The target is superoxide dismutase: MKILCLDRPLPGATLEKYQPHLLDEVRHTWQAYKNGVVRDIYFRQDRPGVAIFLECASTDEALKALADLPLVKAGLLEFEAIPLGPFVNWELLFAPTNR

The starting antibody Fv, with its heavy chain (HC) and light chain (LC) each numbered sequentially, is: VH: QVQLVQSGAEVKKPGASVKVSCKGSGYIFLNYSIHWVRQAPGQRLEWIGEIRNASGETKYNQKFKGRVTLTVDISASTAYMELSSLRSEDTAVYYCARMLVVYIVVLMIWGQGTLVTVSS VL: DVVMTQSPLSLPVTPGEPASISCRSSQSLLYDYGQNGLNWYLQKPGQSPQLLIYGASTRYSGVPDRFSGSGSGTDFTLKISRVEAEDVGVYYCMQTYQLPYTFGQGTKVEIK

In silico complex, binder last:
């Protein structure tokens, strides 16, 4: 199942608190990418933050996988998990011609 | 310890180009972007654009699009701003500033500034 | 472009007294997670700008606690609880909510 995960900074997060974790955050994300758990990761362009696409069985598994991230462990970041499915309306292209 | 050191002052004629350098030291250059900001005499600060040091991706203030080019020499840890077709209105101090590419958008460290004077 | 408007533009102060600077944006700078894309800078005479406050209210490392920022959305305030001689210069607010990033006109703080 594809899970979209969106982050948000937690109250009290500062540059000084983020900075020590950033390299390890990228290293953990890289391992999860290599292991196929993280499928894609993007910086959002509408506001500061990331969008992560995970392949997991459930939103609970996605949030557990993200809980190992240094920024989450440090209480500086949390994620919202949104389960995604296929765009089923593509089937309408193959429906009989009754409109 | 962390520094951005800019090239020296320049005097140019209208229609010429200027290239200002900004050398970073004391940090991992690739983890940051460089922003360029100018200040004409007695005027407010004005954002020119950004370059991401790792990718070379640029974003420009549309006011300067077509006249400004931002580049990076990764091996030299140096960013460059080139402004072409100079006018007297381009007389200003040009600053570089770095931003850590994270969840907080802020220009933390600034270079010392480079005065560019455009006169006949 | 987001227009940033500061008041006052000139602020003569007596050392030891408080100072307050207002910054207003033409649109909300508030992100959906409750922080604002607004920063405060001080440019001392003959120097480059230096960061004071980011995210409207967070002091940058090494900035004295006499500086504080407040406000949200469109209205922001920088306060200096007791102005010192080293605090003279021009104060700028800057929005980083959307491109192009824009600055206020500046508030010149000087000793009278």
């Amino acid at each position: 199942m594809k899970i979209l995960c969106l982050d948000r900074p937690l109250p009290g997060a500062t540059l000084e608190k983020y900075q020590p974790h950033l390299l390890d955050e990228v290293r953990h994300t890289w391992q999860a990418y290599k292991n196929g758990v993280v499928r894609d990761i993007y910086f959002r362009q509408d506001r500061p933050g990331v969008a992560i696409f995970l392949e997991c069985a459930s939103t609970d598994e996605a949030l557990k996988a993200l809980a190992d991230l240094p920024l989450v462990k440090a209480g500086l970041l949390e994620f919202e998990a949104i389960p995604l499915g296929p765009f089923v309306n593509w089937e309408l292209l193959f429906a009989p011609t009754n409109r | 310890q962390v520094q951005l050191v800019q090239s020296g002052a320049e005097v140019k004629k209208p229609g010429a180009s200027v290239k200002v350098s900004c050398k970073g030291s004391g940090y991992i250059f690739l983890n940051y972007s460089i922003h360029w900001v100018r200040q004409a005499p007695g005027q407010r600060l004005e954002w020119i654009g950004e370059i991401r040091n790792a990718s070379g991706e640029t974003k420009y203030n549309q006011k300067f699009k077509g006249r400004v080019t931002l580049t990076v020499d990764i091996s030299a840890s140096t960013a460059y701003m080139e402004l072409s077709s100079l006018r007297s209105e381009d007389t200003a101090v040009y600053y570089c500033a770095r931003m850590l590419v994270v969840y907080i958008v802020v220009l933390m460290i600034w270079g010392q500034g480079t005065l560019v004077t455009v006169s006949s | 472009d987001v227009v940033m408007t500061q008041s006052p533009l000139s602020l003569p102060v007596t050392p030891g007294e408080p100072a307050s600077i207002s910054c207003r944006s033409s649109q909300s700078l508030l992100y959906d997670y409750g922080q604002n894309g607004l920063n405060w800078y001080l440019q001392k005479p003959g120097q480059s700008p230096q960061l004071l406050i980011y995210g409207a209210s967070t002091r940058y490392s090494g900035v004295p606690d006499r500086f504080s920022g407040s406000g949200s959305g469109t209205d922001f305030t920088l306060k200096i609880s007791r102005v010192e001689a080293e605090d003279v210069g021009v104060y700028y607010c800057m929005q980083t909510y959307q491109l192009p990033y824009t600055f206020g006109q500046g508030t010149k703080v000087e000793i009278k």

Every structure and every judgment of binding here comes from prediction rather than experiment.

The variant HC Y103D, in CDR-H3, ranks far worse than the starting design. The tyrosine lies against target D7, Y18, V50, L71 and L77, a mostly hydrophobic group, and with aspartate the antibody cannot be placed reliably. A short, charged side chain probably suits these nonpolar neighbors poorly and may repel target D7. The starting design remains the parent sequence.

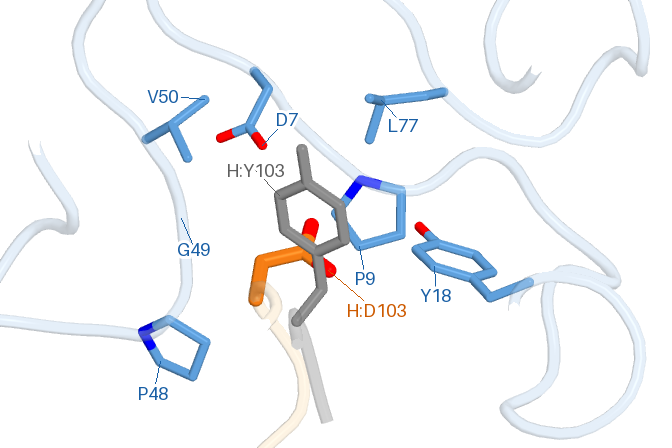
HC Y103D, with the old side chain in gray, the new one in orange, and target residues including D7, Y18, V50 and L77 in blue. These views use one predicted model apiece and draw its polar contacts as dashes; the discussion ignores those that don't recur across predictions.

In CDR-L1, LC D32Y is predicted to destabilize the complex severely. The aspartate forms a salt bridge with target R47, whereas the tyrosine variant has no dependable binding geometry. The lost charge, the added bulk or both could be responsible, and the mutation is dropped.

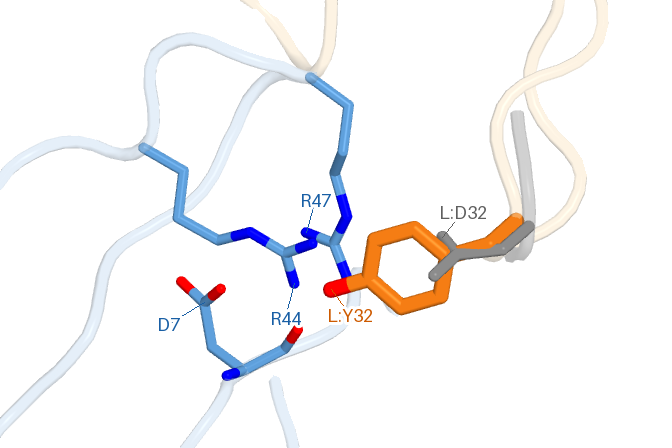
LC D32Y, overlaid on the earlier design's pose, with target D7, R44 and R47.

HC V105W, in CDR-H3, is predicted to bind far more tightly. Valine only grazes target P48, but tryptophan lies along the target loop of Q45, D46, R47 and P48. The broad indole ring appears to cover surface that valine cannot reach. Nearby, HC V102 gains contact with target F43, and HC Y103 with target L22. This variant becomes the parent sequence.

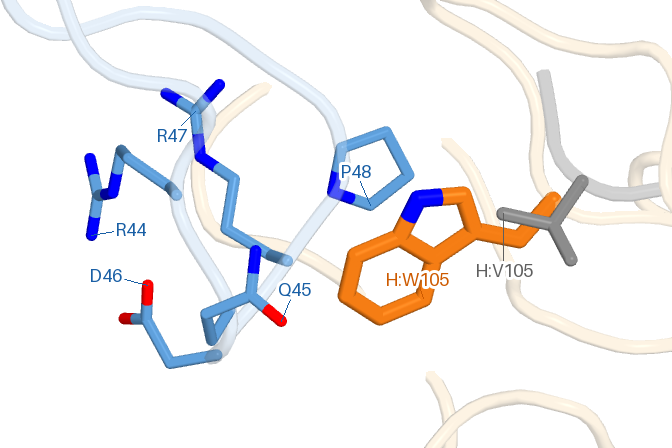
HC V105W beside the target segment from R44 to P48.

LC D32Q ranks worse than the new parent sequence and is set aside. The salt bridge to target R47 gives way to glancing contact with R44 and R47, and LC T58 loses touch with target T14. Glutamine is polar but neutral, which suggests that polarity alone cannot replace a negative charge beside these arginines.

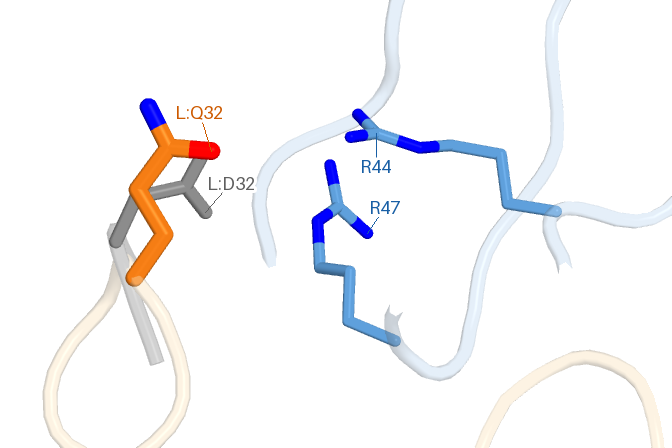
LC D32Q with target R44 and R47.

At the next CDR-L1 position, LC Y33L is predicted to bind more weakly. Tyrosine rests against target R8, P9 and R47; leucine keeps the arginines but misses the proline. Elsewhere, HC V102 gains target G49 and LC T58 loses target T14. Proline rings pack well against aromatic faces, so losing that contact plausibly contributes. The tyrosine stays.

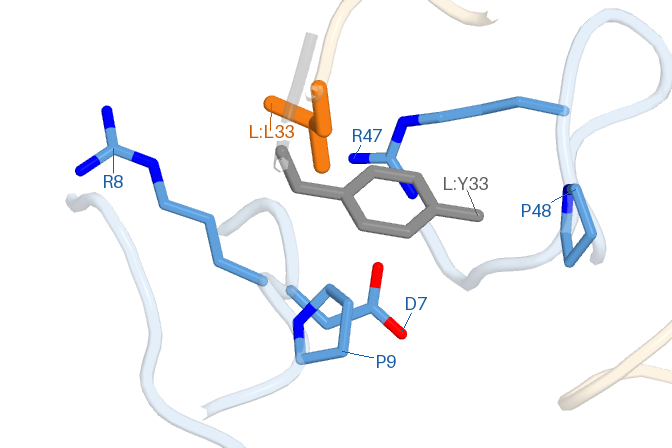
LC Y33L among target residues including R8, P9 and R47.

With LC Y31I, also in CDR-L1, the design ranks far worse. The tyrosine covers target R47 and P48, while the isoleucine variant is modelled too uncertainly to assign contacts. A shorter, branched side chain may be unable to supply the flat surface that arginine and proline often favor. The parent sequence is unchanged.

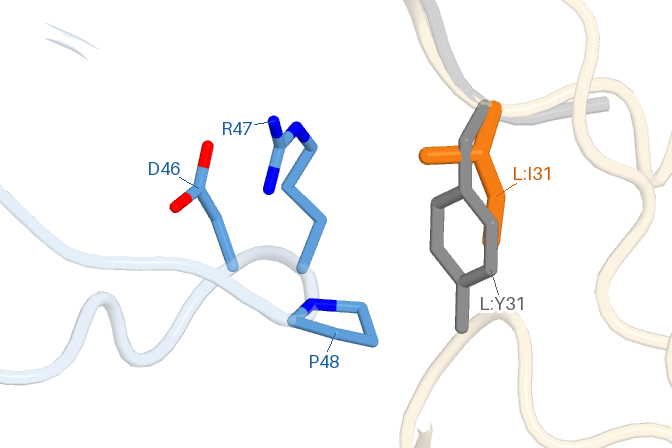
LC Y31I with target D46, R47 and P48.

The framework mutation LC Y54H leaves the ranking about the same. Tyrosine touches target L15 and hydrogen bonds to its backbone; histidine gives up that bond but contacts both T14 and L15. HC L100 also gains target L15, and LC Q35 forms a hydrogen bond to the backbone of target P9. These gains may offset the loss, and the mutation is not carried forward.

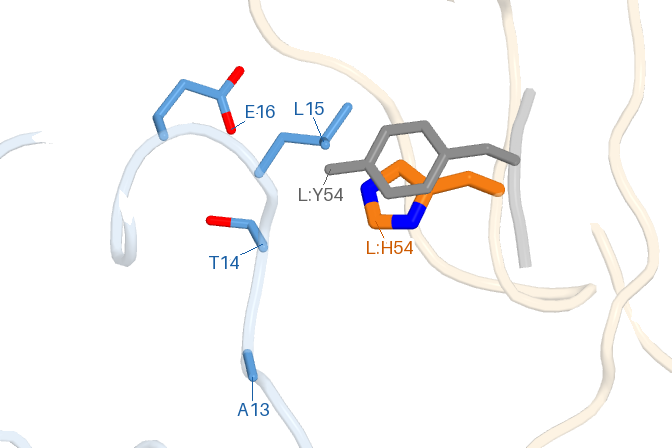
LC Y54H alongside target A13, T14, L15 and E16.

HC V102G, in CDR-H3, is predicted to stabilize the complex. Valine's side-chain contact with target F43 is exchanged for a hydrogen bond between the glycine backbone and the backbone of target G49. HC Y103 gains target F43 and V50 while losing L77, and HC I104 loses target T14. Removing the side chain probably gives the loop the room or flexibility to settle closer. The glycine joins HC W105 in the parent sequence.

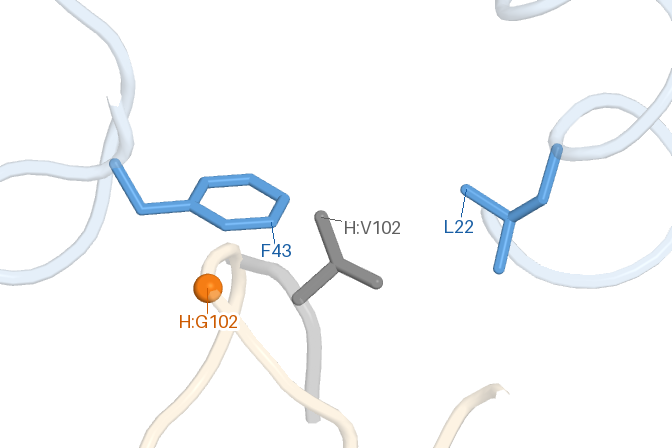
HC V102G near target L22 and F43.

At the same position, HC G102F ranks worse. Phenylalanine reaches target L22 and F43, but the backbone bond to G49 disappears. HC Y103 gives up target F43 and V50 and returns to L77, while HC I104 regains target T14. The new packing apparently does not repay the loss of the arrangement that glycine allows, and glycine is retained.

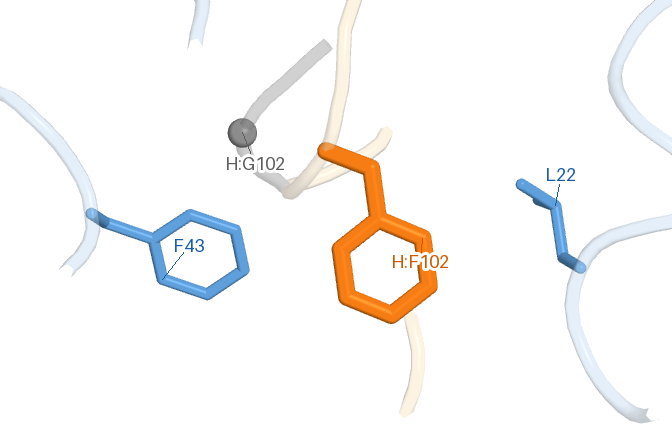
HC G102F near target L22 and F43.

LC S61L, in CDR-L2, is predicted to bind far more weakly and is rejected. Serine touches target E16 and hydrogen bonds to it through the binder's backbone; leucine makes no consistent target contact. Farther away, HC K59 loses its hydrogen bond to target Q45, and HC L100 and HC V101 lose target L22 and F43, respectively. LC Q35 gains contact with target P9 and a hydrogen bond to the backbone of target A13. Such scattered changes suggest that the whole antibody shifts.

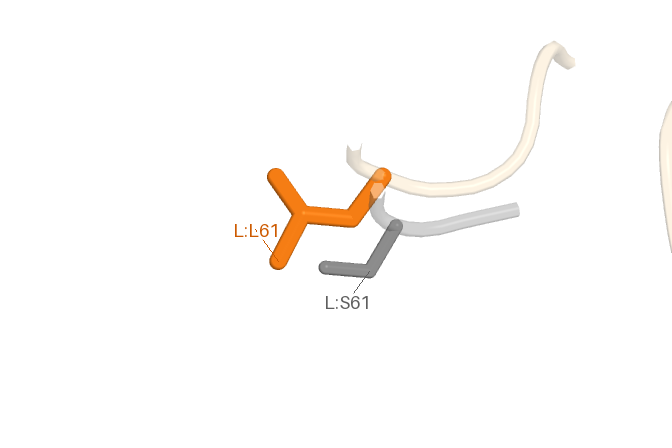
LC S61L, with the old binder overlaid on the new pose and no target residue near enough to be drawn.

HC Y103W ranks about level with the parent sequence. Tryptophan keeps the tyrosine's contacts with target Y18, L22, F43, V50 and L71 and adds L77, although HC I104 loses target Y18. Taken with the aspartate result, this suggests a hydrophobic pocket that accepts either aromatic side chain without rewarding the extra size. Tyrosine is kept.

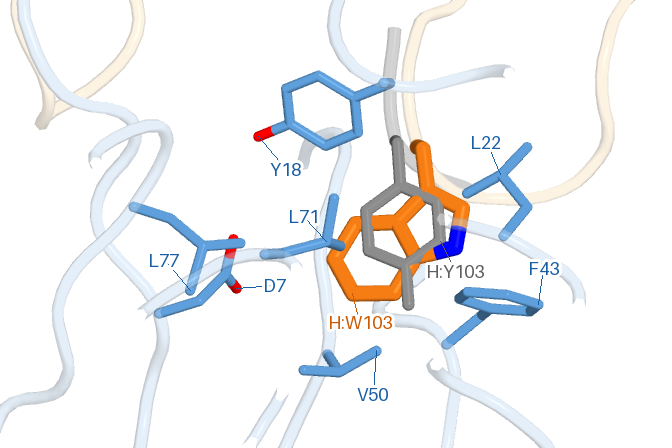
HC Y103W among target residues including Y18, L22, F43, V50, L71 and L77.

The mutation HC W105R is predicted to destabilize the complex and is not adopted. Arginine still meets target R47 and P48 but no longer covers Q45 and D46. It offers less flat surface than tryptophan and brings a positive charge near target R47, and either feature may count against it.

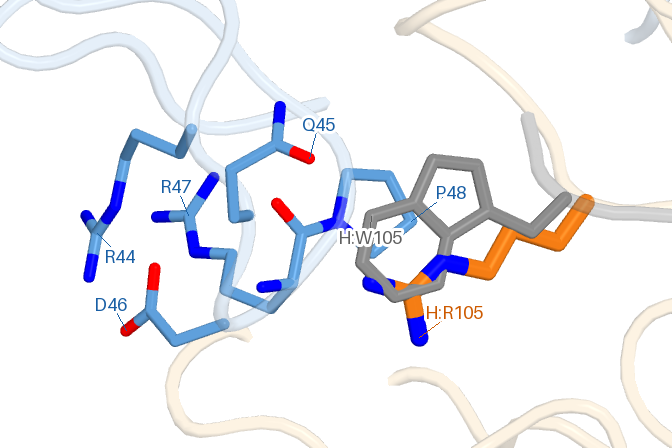
HC W105R beside the target segment from R44 to P48.

Toward the end of CDR-H3, HC M108D ranks better and enters the parent sequence. Methionine and aspartate both touch target L15, so the direct contact does not explain the improvement. Around it, HC Y103 regains target L77, HC I104 regains target T14, and LC Y60 gains target L15. The benefit may therefore be indirect, through the way the loop sits.

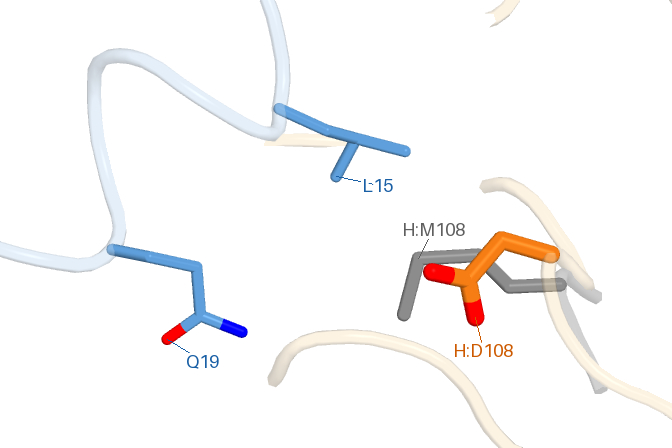
HC M108D with target L15 and Q19.

Against this parent sequence, LC Y33I makes no appreciable difference to the ranking. Isoleucine preserves the contacts with target R8, P9 and R47, and LC Q35 also comes to touch P9. The contrast with leucine, though drawn across different parent sequences, suggests that reaching the proline matters more than aromaticity. Tyrosine remains in place.

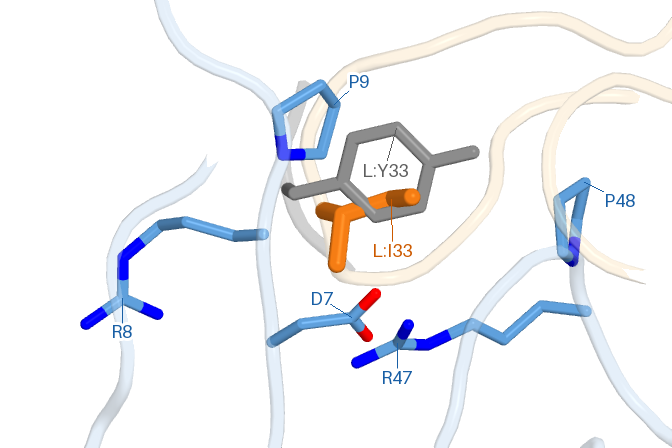
LC Y33I among target residues including R8, P9 and R47.

HC G102W is predicted to bind more weakly and is discarded. Tryptophan spreads over target L22, E25, V26 and F43, and LC Y54 gains target T14. However, the backbone bond to target G49 is lost, and HC Y103 parts from target L22, F43 and V50. As with phenylalanine, a large ring here seems to compete with its neighbor for the same surface.

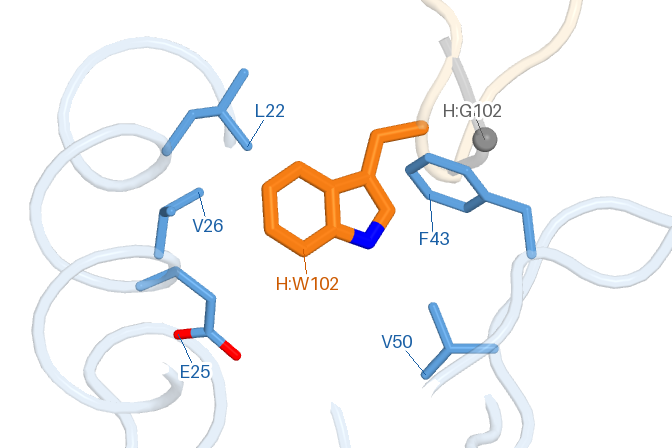
HC G102W with target L22, E25, V26, F43 and V50.

For LC D32E, predicted binding is essentially unchanged. Glutamate maintains the salt bridge to target R47, lies against that residue and adds a salt bridge to target R44, with no evident net benefit. Since tyrosine and glutamine both rank worse here, negative charge appears to matter more than side-chain length. The parent sequence keeps aspartate.

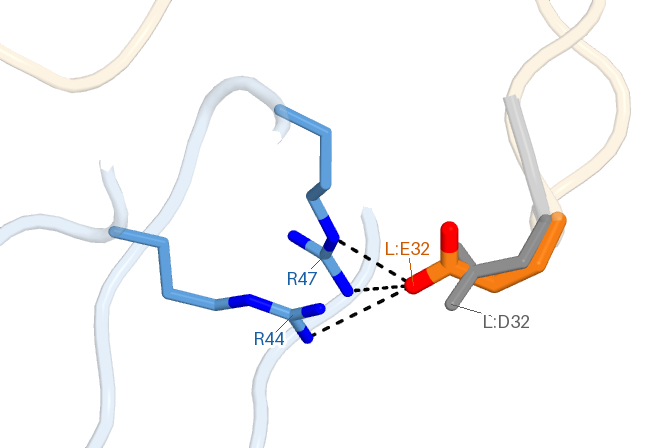
LC D32E with target R44 and R47.

The best design overall carries HC V102G + HC V105W + HC M108D, ranks far better than the start and has a confidently predicted interface: VH: QVQLVQSGAEVKKPGASVKVSCKGSGYIFLNYSIHWVRQAPGQRLEWIGEIRNASGETKYNQKFKGRVTLTVDISASTAYMELSSLRSEDTAVYYCARMLVGYIWVLDIWGQGTLVTVSS VL: DVVMTQSPLSLPVTPGEPASISCRSSQSLLYDYGQNGLNWYLQKPGQSPQLLIYGASTRYSGVPDRFSGSGSGTDFTLKISRVEAEDVGVYYCMQTYQLPYTFGQGTKVEIK

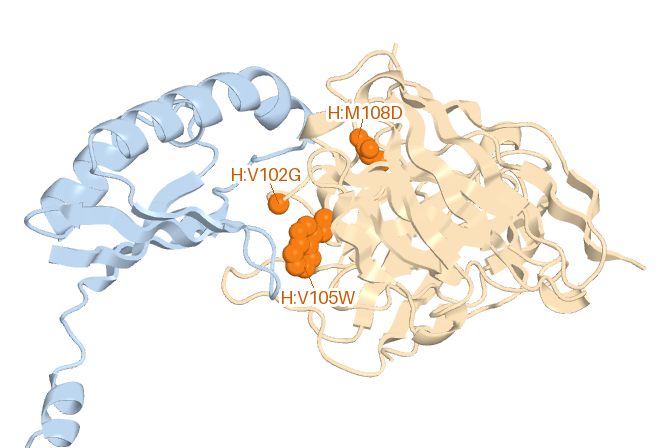
The whole final complex, with the target in pale blue, the binder in pale orange and the side chains that differ from the start as orange spheres.

Against this target, the predictions favor an interface built around CDR-H3 and CDR-L1. HC 103 calls for an aromatic side chain, tyrosine or tryptophan, in the hydrophobic pocket of target Y18, L22, F43, V50, L71 and L77. HC 105 does best with a broad tryptophan ring along target Q45 to P48, and HC 102 with glycine, whose backbone bonds to target G49. Aspartate is preferred to methionine at HC 108, perhaps indirectly.

Around target R47, the favored residues are tyrosine at LC 31, an acidic side chain at LC 32, and one that reaches target P9, such as tyrosine or isoleucine, at LC 33. LC 54 accepts tyrosine or histidine beside target L15. Serine is much preferred to leucine at LC 61, although it is not among the final design's direct contacts.

The predictions argue against aspartate in the hydrophobic pocket, valine or arginine at HC 105, isoleucine at LC 31, a neutral residue at LC 32 and leucine at LC 33. They also disfavor bulk at HC 102, where added packing comes at the expense of a backbone hydrogen bond and the fit of the neighboring tyrosine.